# Minibinder swaps against a bacterial N-acylneuraminate cytidylyltransferase

The target was bacterial N-acylneuraminate cytidylyltransferase/CMP-N,N'-diacetyllegionaminic acid synthase.

Target sequence: MYEDKRVLAIIPARGGSKRIPGKNVKILGDKPLIAWTVEAAKKSAYIDRLILSSDDNAIAKVAQEHGCDVPFMRPDSLATDTATSADVVIHALNFLGDGLFDYVILLQPTSPFRSCEDVDGAIKGCLSGGFSSLISTRPVRENPSWMYSQEGEVLSSLSERLGEAASLRWQILNGAIYVFDVRWFLRNRAFMDEKTRLYSMPWERSVDIDTMEDWAWAEFLLDKGILTWR

Starting binder sequence: MTKEEAIKFIKDSIDYFVDHFEDIEEEDAKKFKKAGDEYLEDFSNEDAYVEFMKIFLKYGGWDPKELFKAYLVLEN

Backbone model:
Amino acid sequence: MYEDKRVLAIIPARGGSKRIPGKNVKILGDKPLIAWTVEAAKKSAYIDRLILSSDDNAIAKVAQEHGCDVPFMRPDSLATDTATSADVVIHALNFLGDGLFDYVILLQPTSPFRSCEDVDGAIKGCLSGGFSSLISTRPVRENPSWMYSQEGEVLSSLSERLGEAASLRWQILNGAIYVFDVRWFLRNRAFMDEKTRLYSMPWERSVDIDTMEDWAWAEFLLDKGILTWR
Amino acid sequence: MTKEEAIKFIKDSIDYFVDHFEDIEEEDAKKFKKAGDEYLEDFSNEDAYVEFMKIFLKYGGWDPKELFKAYLVLEN
Repeated sequence: MYEDKRVLAIIPARGGSKRIPGKNVKILGDKPLIAWTVEAAKKSAYIDRLILSSDDNAIAKVAQEHGCDVPFMRPDSLATDTATSADVVIHALNFLGDGLFDYVILLQPTSPFRSCEDVDGAIKGCLSGGFSSLISTRPVRENPSWMYSQEGEVLSSLSERLGEAASLRWQILNGAIYVFDVRWFLRNRAFMDEKTRLYSMPWERSVDIDTMEDWAWAEFLLDKGILTWR
Repeated sequence: MTKEEAIKFIKDSIDYFVDHFEDIEEEDAKKFKKAGDEYLEDFSNEDAYVEFMKIFLKYGGWDPKELFKAYLVLEN
């Protein structure tokens, strides 16, 4: 709870990873991938309830062992490649019942390196100002002045199209944290609009694991002591 | 990526840091170049590479996973 607002945390985790089989239960460093996200959420000062949404019993078992509640198993219709994250959140809210939570924080387990301070900072950043949503980002490392669009063999400069905007400090969504007002979300069926607040995270806490190369990178960061907040 | 390409990528990263970061702290710039040069002299020097990577992550330039790929090639 933050300033009398009730906060639900949802960890969405499917069993059907194609590029890394069993990804959410695979050991990253010293614990399963999903356990990194469960542990960061459990350390939060502001989360009132932490739940898993999964179709996979092995993921559910690991999440429960690390202190994540599993009030339901996700229906198969919501575990497809076409199911949206919005549908997953709506299902969880409907199962738990109306009016129990004011805000949701959605925590994707493929972003294992967000800290407890990132979780609480994002909750506070959204709720303290009464904002309807906040999404985590990282700085773009690629320089827009070096970017070109390609059509066949023809390159067109991005910096010429952007003009003065090419010198702005750009941000990109990192997928790690989504915070949103429940009523606003149910009305809009979206995680962001033009008023959405941003929470900037450094690159090393913005790791997103989709491929075995991402996995090797995450293991390198842990093994070489580059990530020190654990 | 070949070993020659990996070496070139690391050298290019050093040159980019020195030439293109107007607001990089002088101390970090010196450490970055020193660590990069030490690694280029001895690819078994993991401490040099870690220092190089830590400073790269602070300031940027390109995708750090490309530097990691170069490391994997040179460790072979």

All structures and binding outcomes described here were computed, not measured.

## 1. Pro64→Met and Phe68→Ala

Pro64→Met and Phe68→Ala, in the binder's fourth helix, were predicted to disfavor binding. Pro64 had nestled against target Arg141, Trp203 and Trp217, while Phe68 had covered target Ala216, Trp217 and Phe220. The mutant could not be placed reliably, perhaps because alanine left that hydrophobic patch bare or methionine crowded it. The starting binder remained the working design.

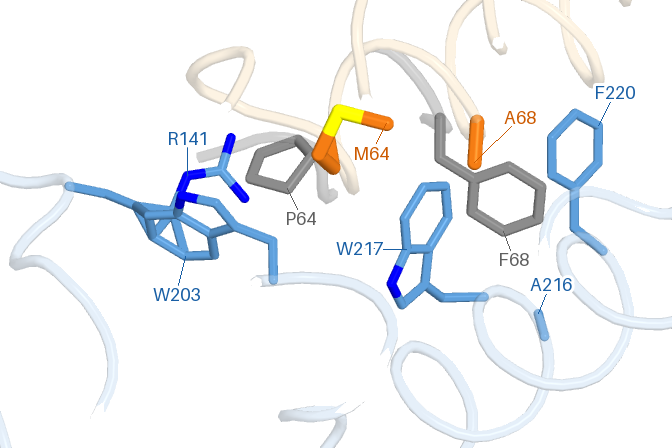
Phe68→Ala and Pro64→Met, with old side chains in gray, new ones in orange, and target Arg141, Trp203, Ala216, Trp217 and Phe220 in blue. Dashes in these pictures mark polar contacts in a single prediction; some don't hold up in repeat predictions, and the text doesn't count them.

## 2. Pro64→Leu and Tyr71→Lys

The verdict on Pro64→Leu with Tyr71→Lys was reduced predicted binding, and no dependable complex emerged. Leucine may have fitted poorly where the compact proline had met the target's tryptophans. Farther along helix 4, lysine put a charge where the tyrosine ring had rested on target Phe220. Either swap could have been responsible.

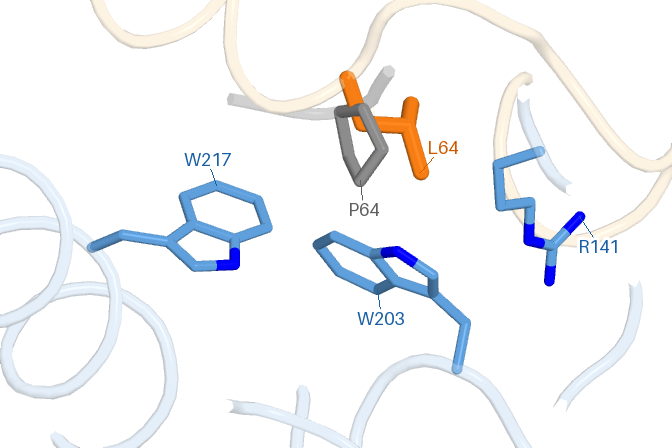
Pro64→Leu beside target Arg141, Trp203 and Trp217.

## 3. Tyr16→Lys and Leu57→Asn

With Tyr16→Lys and Leu57→Asn in place, the binder was expected to bind worse. Tyr16 in helix 1 had leaned on target Trp146. Leu57 in helix 3 had touched target Trp203 and Trp217 and made a backbone hydrogen bond to target Arg141. Both replacements were more polar and probably suited the tryptophans less, although the mutant's placement was uncertain.

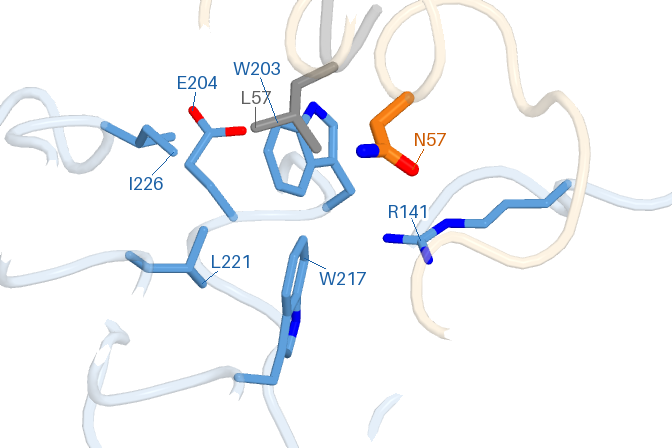
Leu57→Asn among target Arg141, Trp203, Glu204, Trp217, Leu221 and Ile226.

## 4. Lys54→Arg and Gly60→Arg

Lys54→Arg in helix 3 and Gly60→Arg in the following loop had a roughly neutral influence on predicted binding. Arg54 kept the contact with target Ile226 and added a hydrogen bond to the backbone of target Gly225. Arg60 lay against target Arg141, which glycine had only grazed, and the backbones of binder Tyr59 and Gly61 gained hydrogen bonds to that arginine. The extra contacts brought no clear benefit, and neither swap was kept.

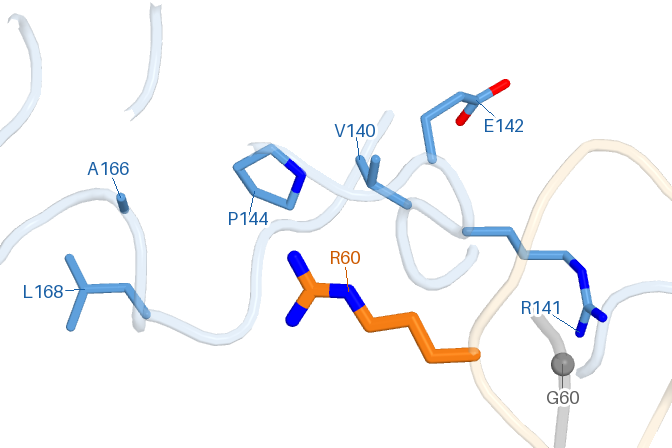
Gly60→Arg with target residues including Val140, Arg141, Glu142 and Pro144.

## 5. Glu46→Ile and Phe68→Pro

For Glu46→Ile with Phe68→Pro, the computed verdict was reduced binding. Isoleucine could not replace the salt bridge from Glu46, in helix 3, to target Lys224. Proline removed the ring that had covered target Ala216, Trp217 and Phe220 and, lacking a backbone amide hydrogen, may also have distorted helix 4. No trustworthy pose was available to check either explanation.

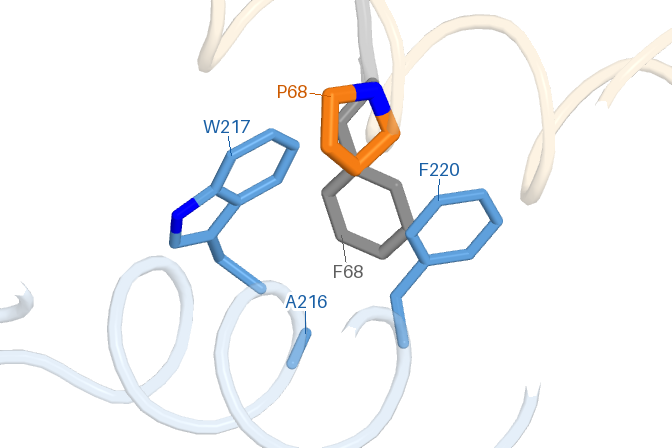
Phe68→Pro facing target Ala216, Trp217 and Phe220.

## 6. Asp63→Pro and Lys65→Glu

Carrying Asp63→Pro and Lys65→Glu, the binder was predicted to bind worse, and its position on the target was unresolved. Loop residue Asp63 had rested on target Trp203. Lys65, in helix 4, had lain along target Trp217 and formed a salt bridge with target Asp214. Glutamate probably repelled that aspartate, while proline may have constrained the entry into the helix.

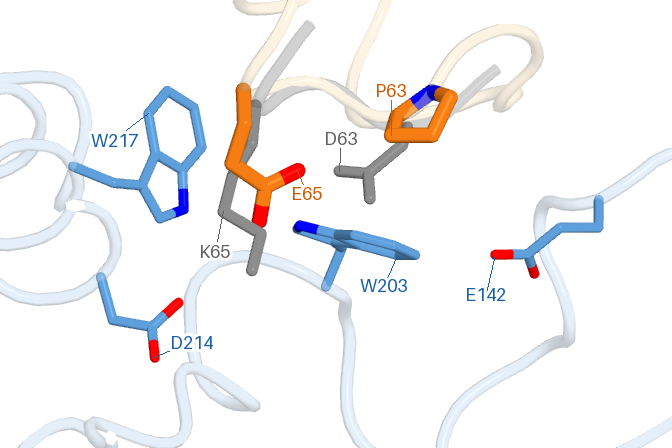
Lys65→Glu and Asp63→Pro near target Glu142, Trp203, Asp214 and Trp217.

## 7. Met53→Thr and Pro64→Ala

Met53→Thr and Pro64→Ala, within the binding region, disfavored modelled binding. Met53, in helix 3, and Pro64 had both pressed against target Trp217. The smaller replacements may have left its broad ring poorly covered, though no reliable complex showed this. Every replacement of Pro64 had come with a second swap, so the proline's importance was suggested but never isolated.

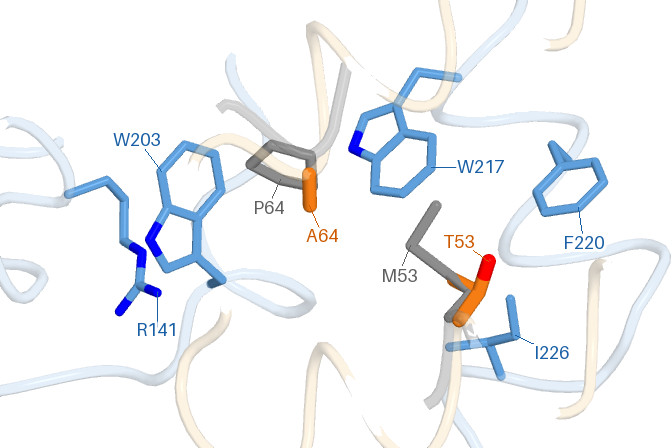
Pro64→Ala and Met53→Thr with target Arg141, Trp203, Trp217, Phe220 and Ile226.

## 8. Glu46→Asp and Lys69→Arg

The verdict on Glu46→Asp with Lys69→Arg was improved predicted binding. Asp46 preserved the salt bridge to target Lys224, and Arg69, in helix 4, preserved both packing and a salt bridge with target Glu213. Binder Phe56 lost its backbone hydrogen bond to target Arg141.

The contacts alone did not explain the gain, though the shorter acid or arginine's broad charged group may have paired more comfortably. Both swaps entered the working design.

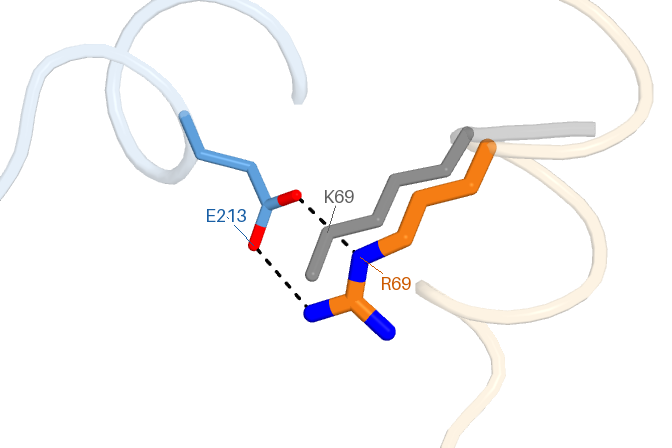
Lys69→Arg opposite target Glu213.

## 9. Asp46→Ala and Lys65→Gln

With Asp46→Ala and Lys65→Gln in place, the binder was expected to bind worse than the new working design. The swaps removed the charged partners of target Lys224 and Asp214, respectively, and no convincing pose was found. This suggested that at least one of those salt bridges mattered, although Lys65 had also supplied packing against target Trp217.

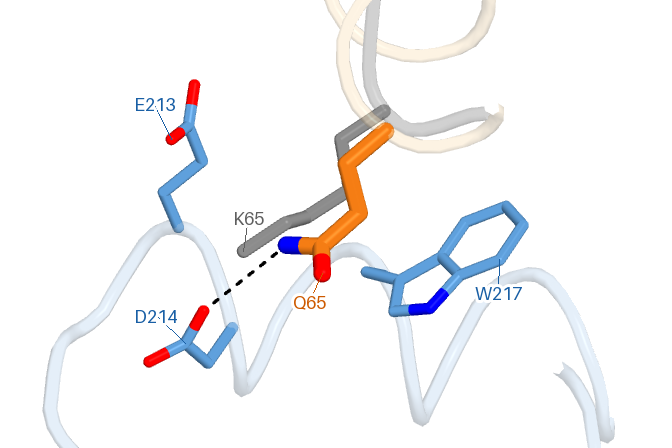
Lys65→Gln beside target Glu213, Asp214 and Trp217.

## 10. Gly61→Ala and Asp63→Ile

Gly61→Ala and Asp63→Ile, in the binder's loop, strongly disfavored predicted binding. Gly61 had only brushed target Arg141, while Asp63 had touched target Trp203 and sat near the like-charged target Glu142. Despite removing that possible repulsion, the mutant had no well-defined placement. Aspartate often stabilizes the start of a helix, so isoleucine may have cost helix 4 that support.

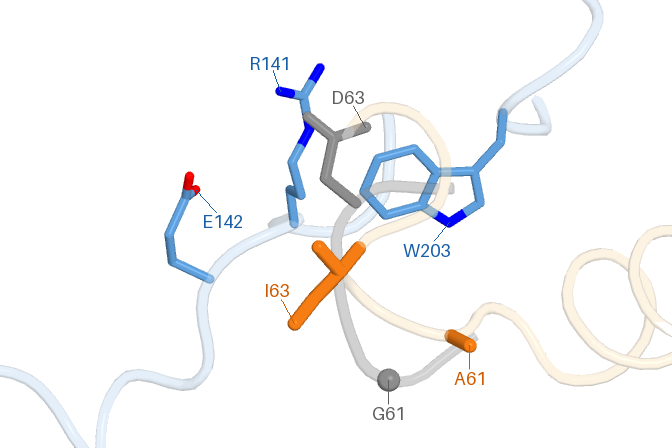
Asp63→Ile and Gly61→Ala near target Arg141, Glu142 and Trp203.

## 11. Tyr59→Phe and Gly61→Pro

For Tyr59→Phe, at the end of helix 3, with Gly61→Pro, the computed verdict was improved binding. Both positions made only glancing contact with target Arg141, before and after. Elsewhere, binder Phe56 regained its backbone hydrogen bond to that arginine and binder Tyr71 gained a hydrogen bond to target Lys224, while binder Arg69 stopped packing against target Glu213.

Proline may have steadied a useful loop shape, but its contribution was not tested alone. Both swaps were carried forward.

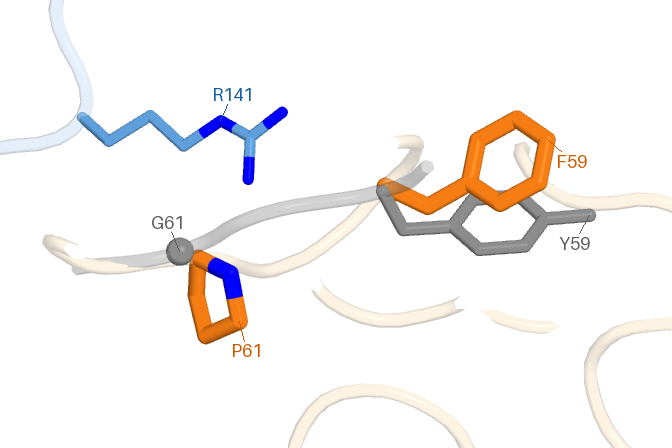
Gly61→Pro and Tyr59→Phe alongside target Arg141.

## 12. Met53→Phe and Lys65→Leu

Given Met53→Phe and Lys65→Leu, the binder was predicted to bind far worse. Phe53 kept methionine's contacts with target Trp217 and Ile226 and also reached target Phe220. Leu65 stayed on Trp217 but gave up the salt bridge to target Asp214. Binder Leu57 lost its packing on Trp217, while binder Pro64 gained contact with target Arg141. In this working design, the rigid new ring may have disturbed its neighbors.

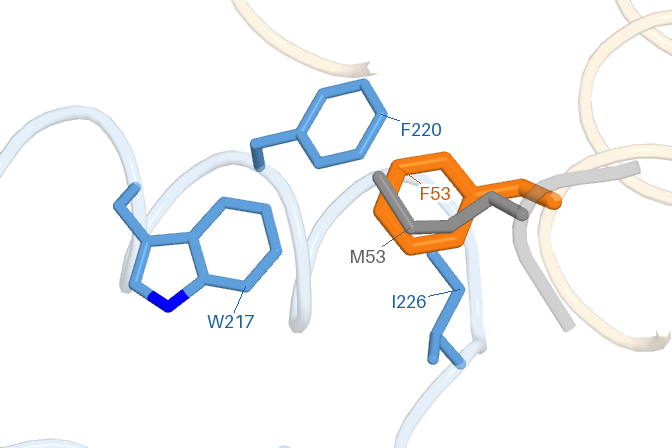
Met53→Phe against target Trp217, Phe220 and Ile226.

## 13. Met53→Arg and Phe56→Tyr

Met53→Arg and Phe56→Tyr, both in helix 3, were predicted to disfavor binding heavily, and the bound arrangement was uncertain. Arginine brought a charge to where methionine had met target Trp217 and Ile226, probably a costly place to bury one. Phe56 had bonded to target Arg141 through its backbone, which tyrosine could also do, but harm from the added hydroxyl could not be excluded.

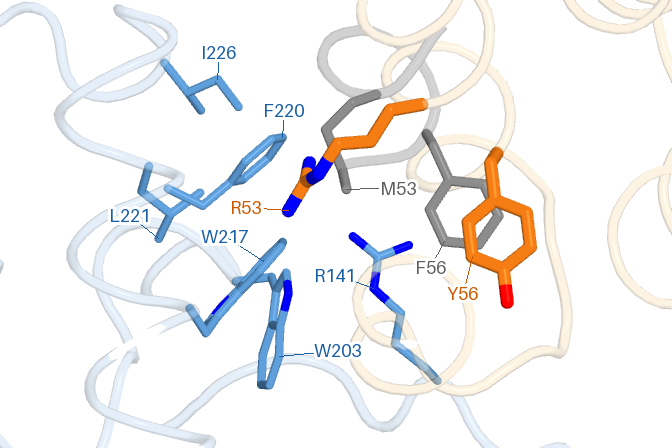
Met53→Arg and Phe56→Tyr among target Arg141, Trp203, Trp217, Phe220, Leu221 and Ile226.

## 14. Tyr49→Ile and Phe59→Glu

The verdict on Tyr49→Ile with Phe59→Glu, both in helix 3, was greatly improved predicted binding. Tyr49 had rested on target Phe220, whereas Ile49 made no lasting target contact and binder Met53 now reached that ring. Binder Arg69 recovered its packing on target Glu213, and binder Tyr71 lost its hydrogen bond to target Lys224.

Removing the bulky tyrosine may have let the helix settle better. Glu59 still only skimmed target Arg141, though its negative charge could have attracted it from a distance. Neither swap could be credited alone, and both joined the working design.

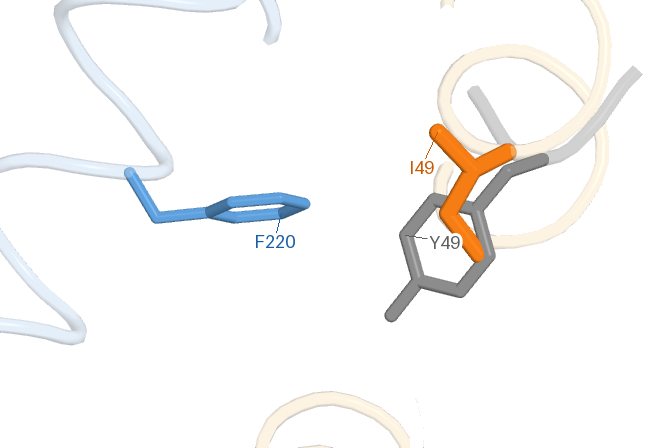
Tyr49→Ile near target Phe220.

## 15. Gly60→Ala and Phe68→Leu

With Gly60→Ala and Phe68→Leu in place, the binder was expected to bind much worse. Ala60 kept glycine's backbone hydrogen bond to target Arg141, and Leu68 still met target Ala216, Trp217 and Phe220.

The surrounding contacts shifted, however. Binder Tyr16 and Pro61 picked up target Trp146, and binder Lys65 reached target Glu213. Binder Lys54 left target Ile226, and binder Asp63 left target Trp203 and Glu142. The smaller leucine or a less accommodating loop may have tilted the binder.

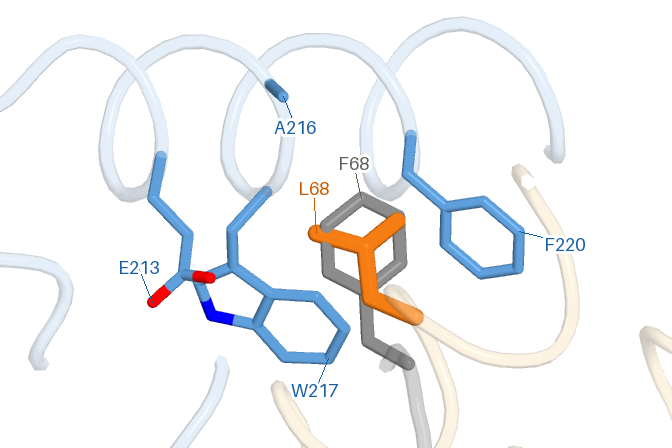
Phe68→Leu facing target Glu213, Ala216, Trp217 and Phe220.

## 16. Met53→Phe and Lys65→Leu

Repeated on the updated working design, Met53→Phe and Lys65→Leu had an essentially neutral influence on predicted binding. Phe53 matched methionine's contacts with target Trp217, Phe220 and Ile226, and Leu65 again touched Trp217 without a salt bridge to target Asp214.

Unlike in mutant 12, binder Leu57 lost no packing. The smaller Ile49, one helical turn from Phe53, may have made room for the ring, and the salt bridge appeared dispensable here. The pair was not kept.

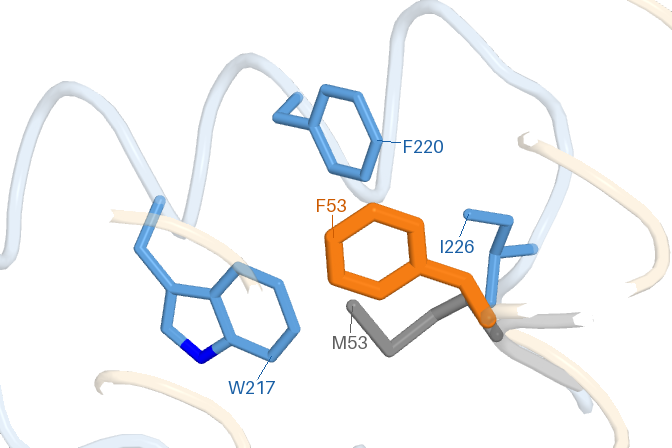
Met53→Phe with target Trp217, Phe220 and Ile226.

## 17. Phe21→Tyr and Met53→Phe

For Phe21→Tyr with Met53→Phe, the computed verdict was roughly unchanged binding. Position 21, in helix 1, had no persistent target contact with either side chain. Phe53 again covered target Trp217, Phe220 and Ile226 as methionine had, supporting the idea that either hydrophobic residue now fitted. The working design stayed as it was.

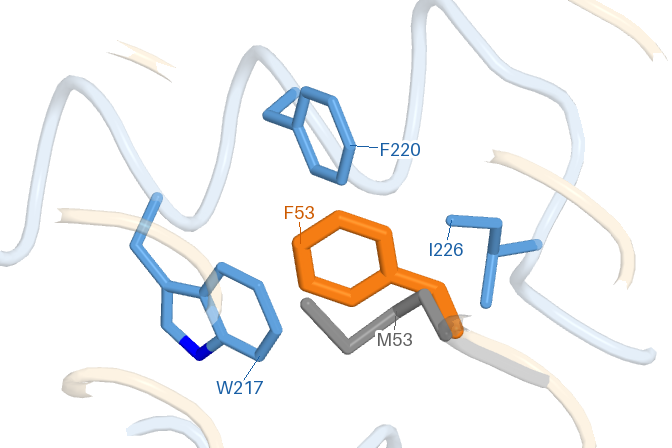
Met53→Phe beside target Trp217, Phe220 and Ile226.

## 18. Phe56→Leu and Gly60→Arg

Carrying Phe56→Leu and Gly60→Arg, the binder was predicted to bind far worse. Both positions lost their backbone hydrogen bonds to target Arg141 and merely grazed it, with Arg60 also brushing target Val140. New packing of binder Asp46 on target Lys224 and binder Leu57 on target Trp203 did not compensate. Since Arg60 had been tolerated in mutant 4, the cause may have been Leu56, or a loop made less forgiving by Glu59 and Pro61.

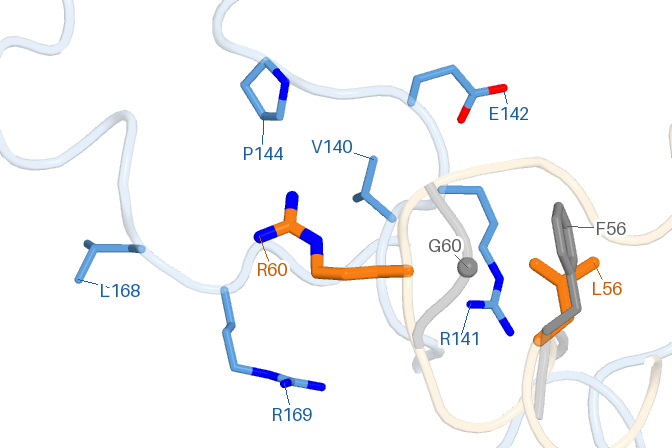
Gly60→Arg and Phe56→Leu, with the old binder overlaid on the new pose, near target residues including Val140, Arg141 and Glu142.

## The final design

The best design overall was mutant 14, with far better predicted binding than the start and a confidently modelled interface. Its net swaps were Glu46→Asp, Tyr49→Ile, Tyr59→Glu, Gly61→Pro and Lys69→Arg.

Final binder sequence: MTKEEAIKFIKDSIDYFVDHFEDIEEEDAKKFKKAGDEYLEDFSNDDAIVEFMKIFLKEGPWDPKELFRAYLVLEN

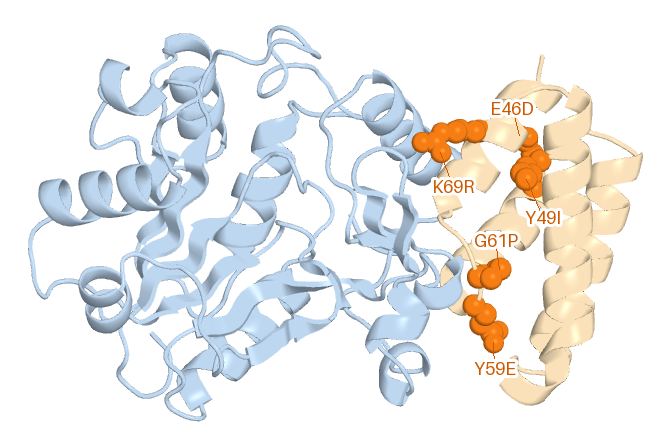
The whole final complex, with the target in pale blue, the binder in pale orange and side chains that differ from the start as orange spheres.

## What this target wants from a binder

The predictions favored hydrophobic cover for target Trp217 and its neighbors Trp203, Phe220 and Ile226. The binder supplied it through Met53, Leu57, a compact Pro64 and the rings of Phe68 and Tyr71. Phenylalanine was tolerated at 53 once Ile49 and Glu59 were present.

Around that core, the favored designs matched charges, pairing binder Asp46, Lys65 and Arg69 with target Lys224, Asp214 and Glu213, respectively, although leucine could serve at 65 in one setting. Target Arg141 was held by the backbones of binder Phe56, Leu57, Gly60 and Trp62, so the shape of this stretch, with Glu59 and Pro61, probably mattered.

Bearing in mind that the swaps came in pairs, the predictions argued against polar residues at binder positions 53 and 57, against replacing Asp63, Pro64 or Phe68, and against removing the charge at 46 or reversing it at 65. Additional contacts did not by themselves improve predicted binding.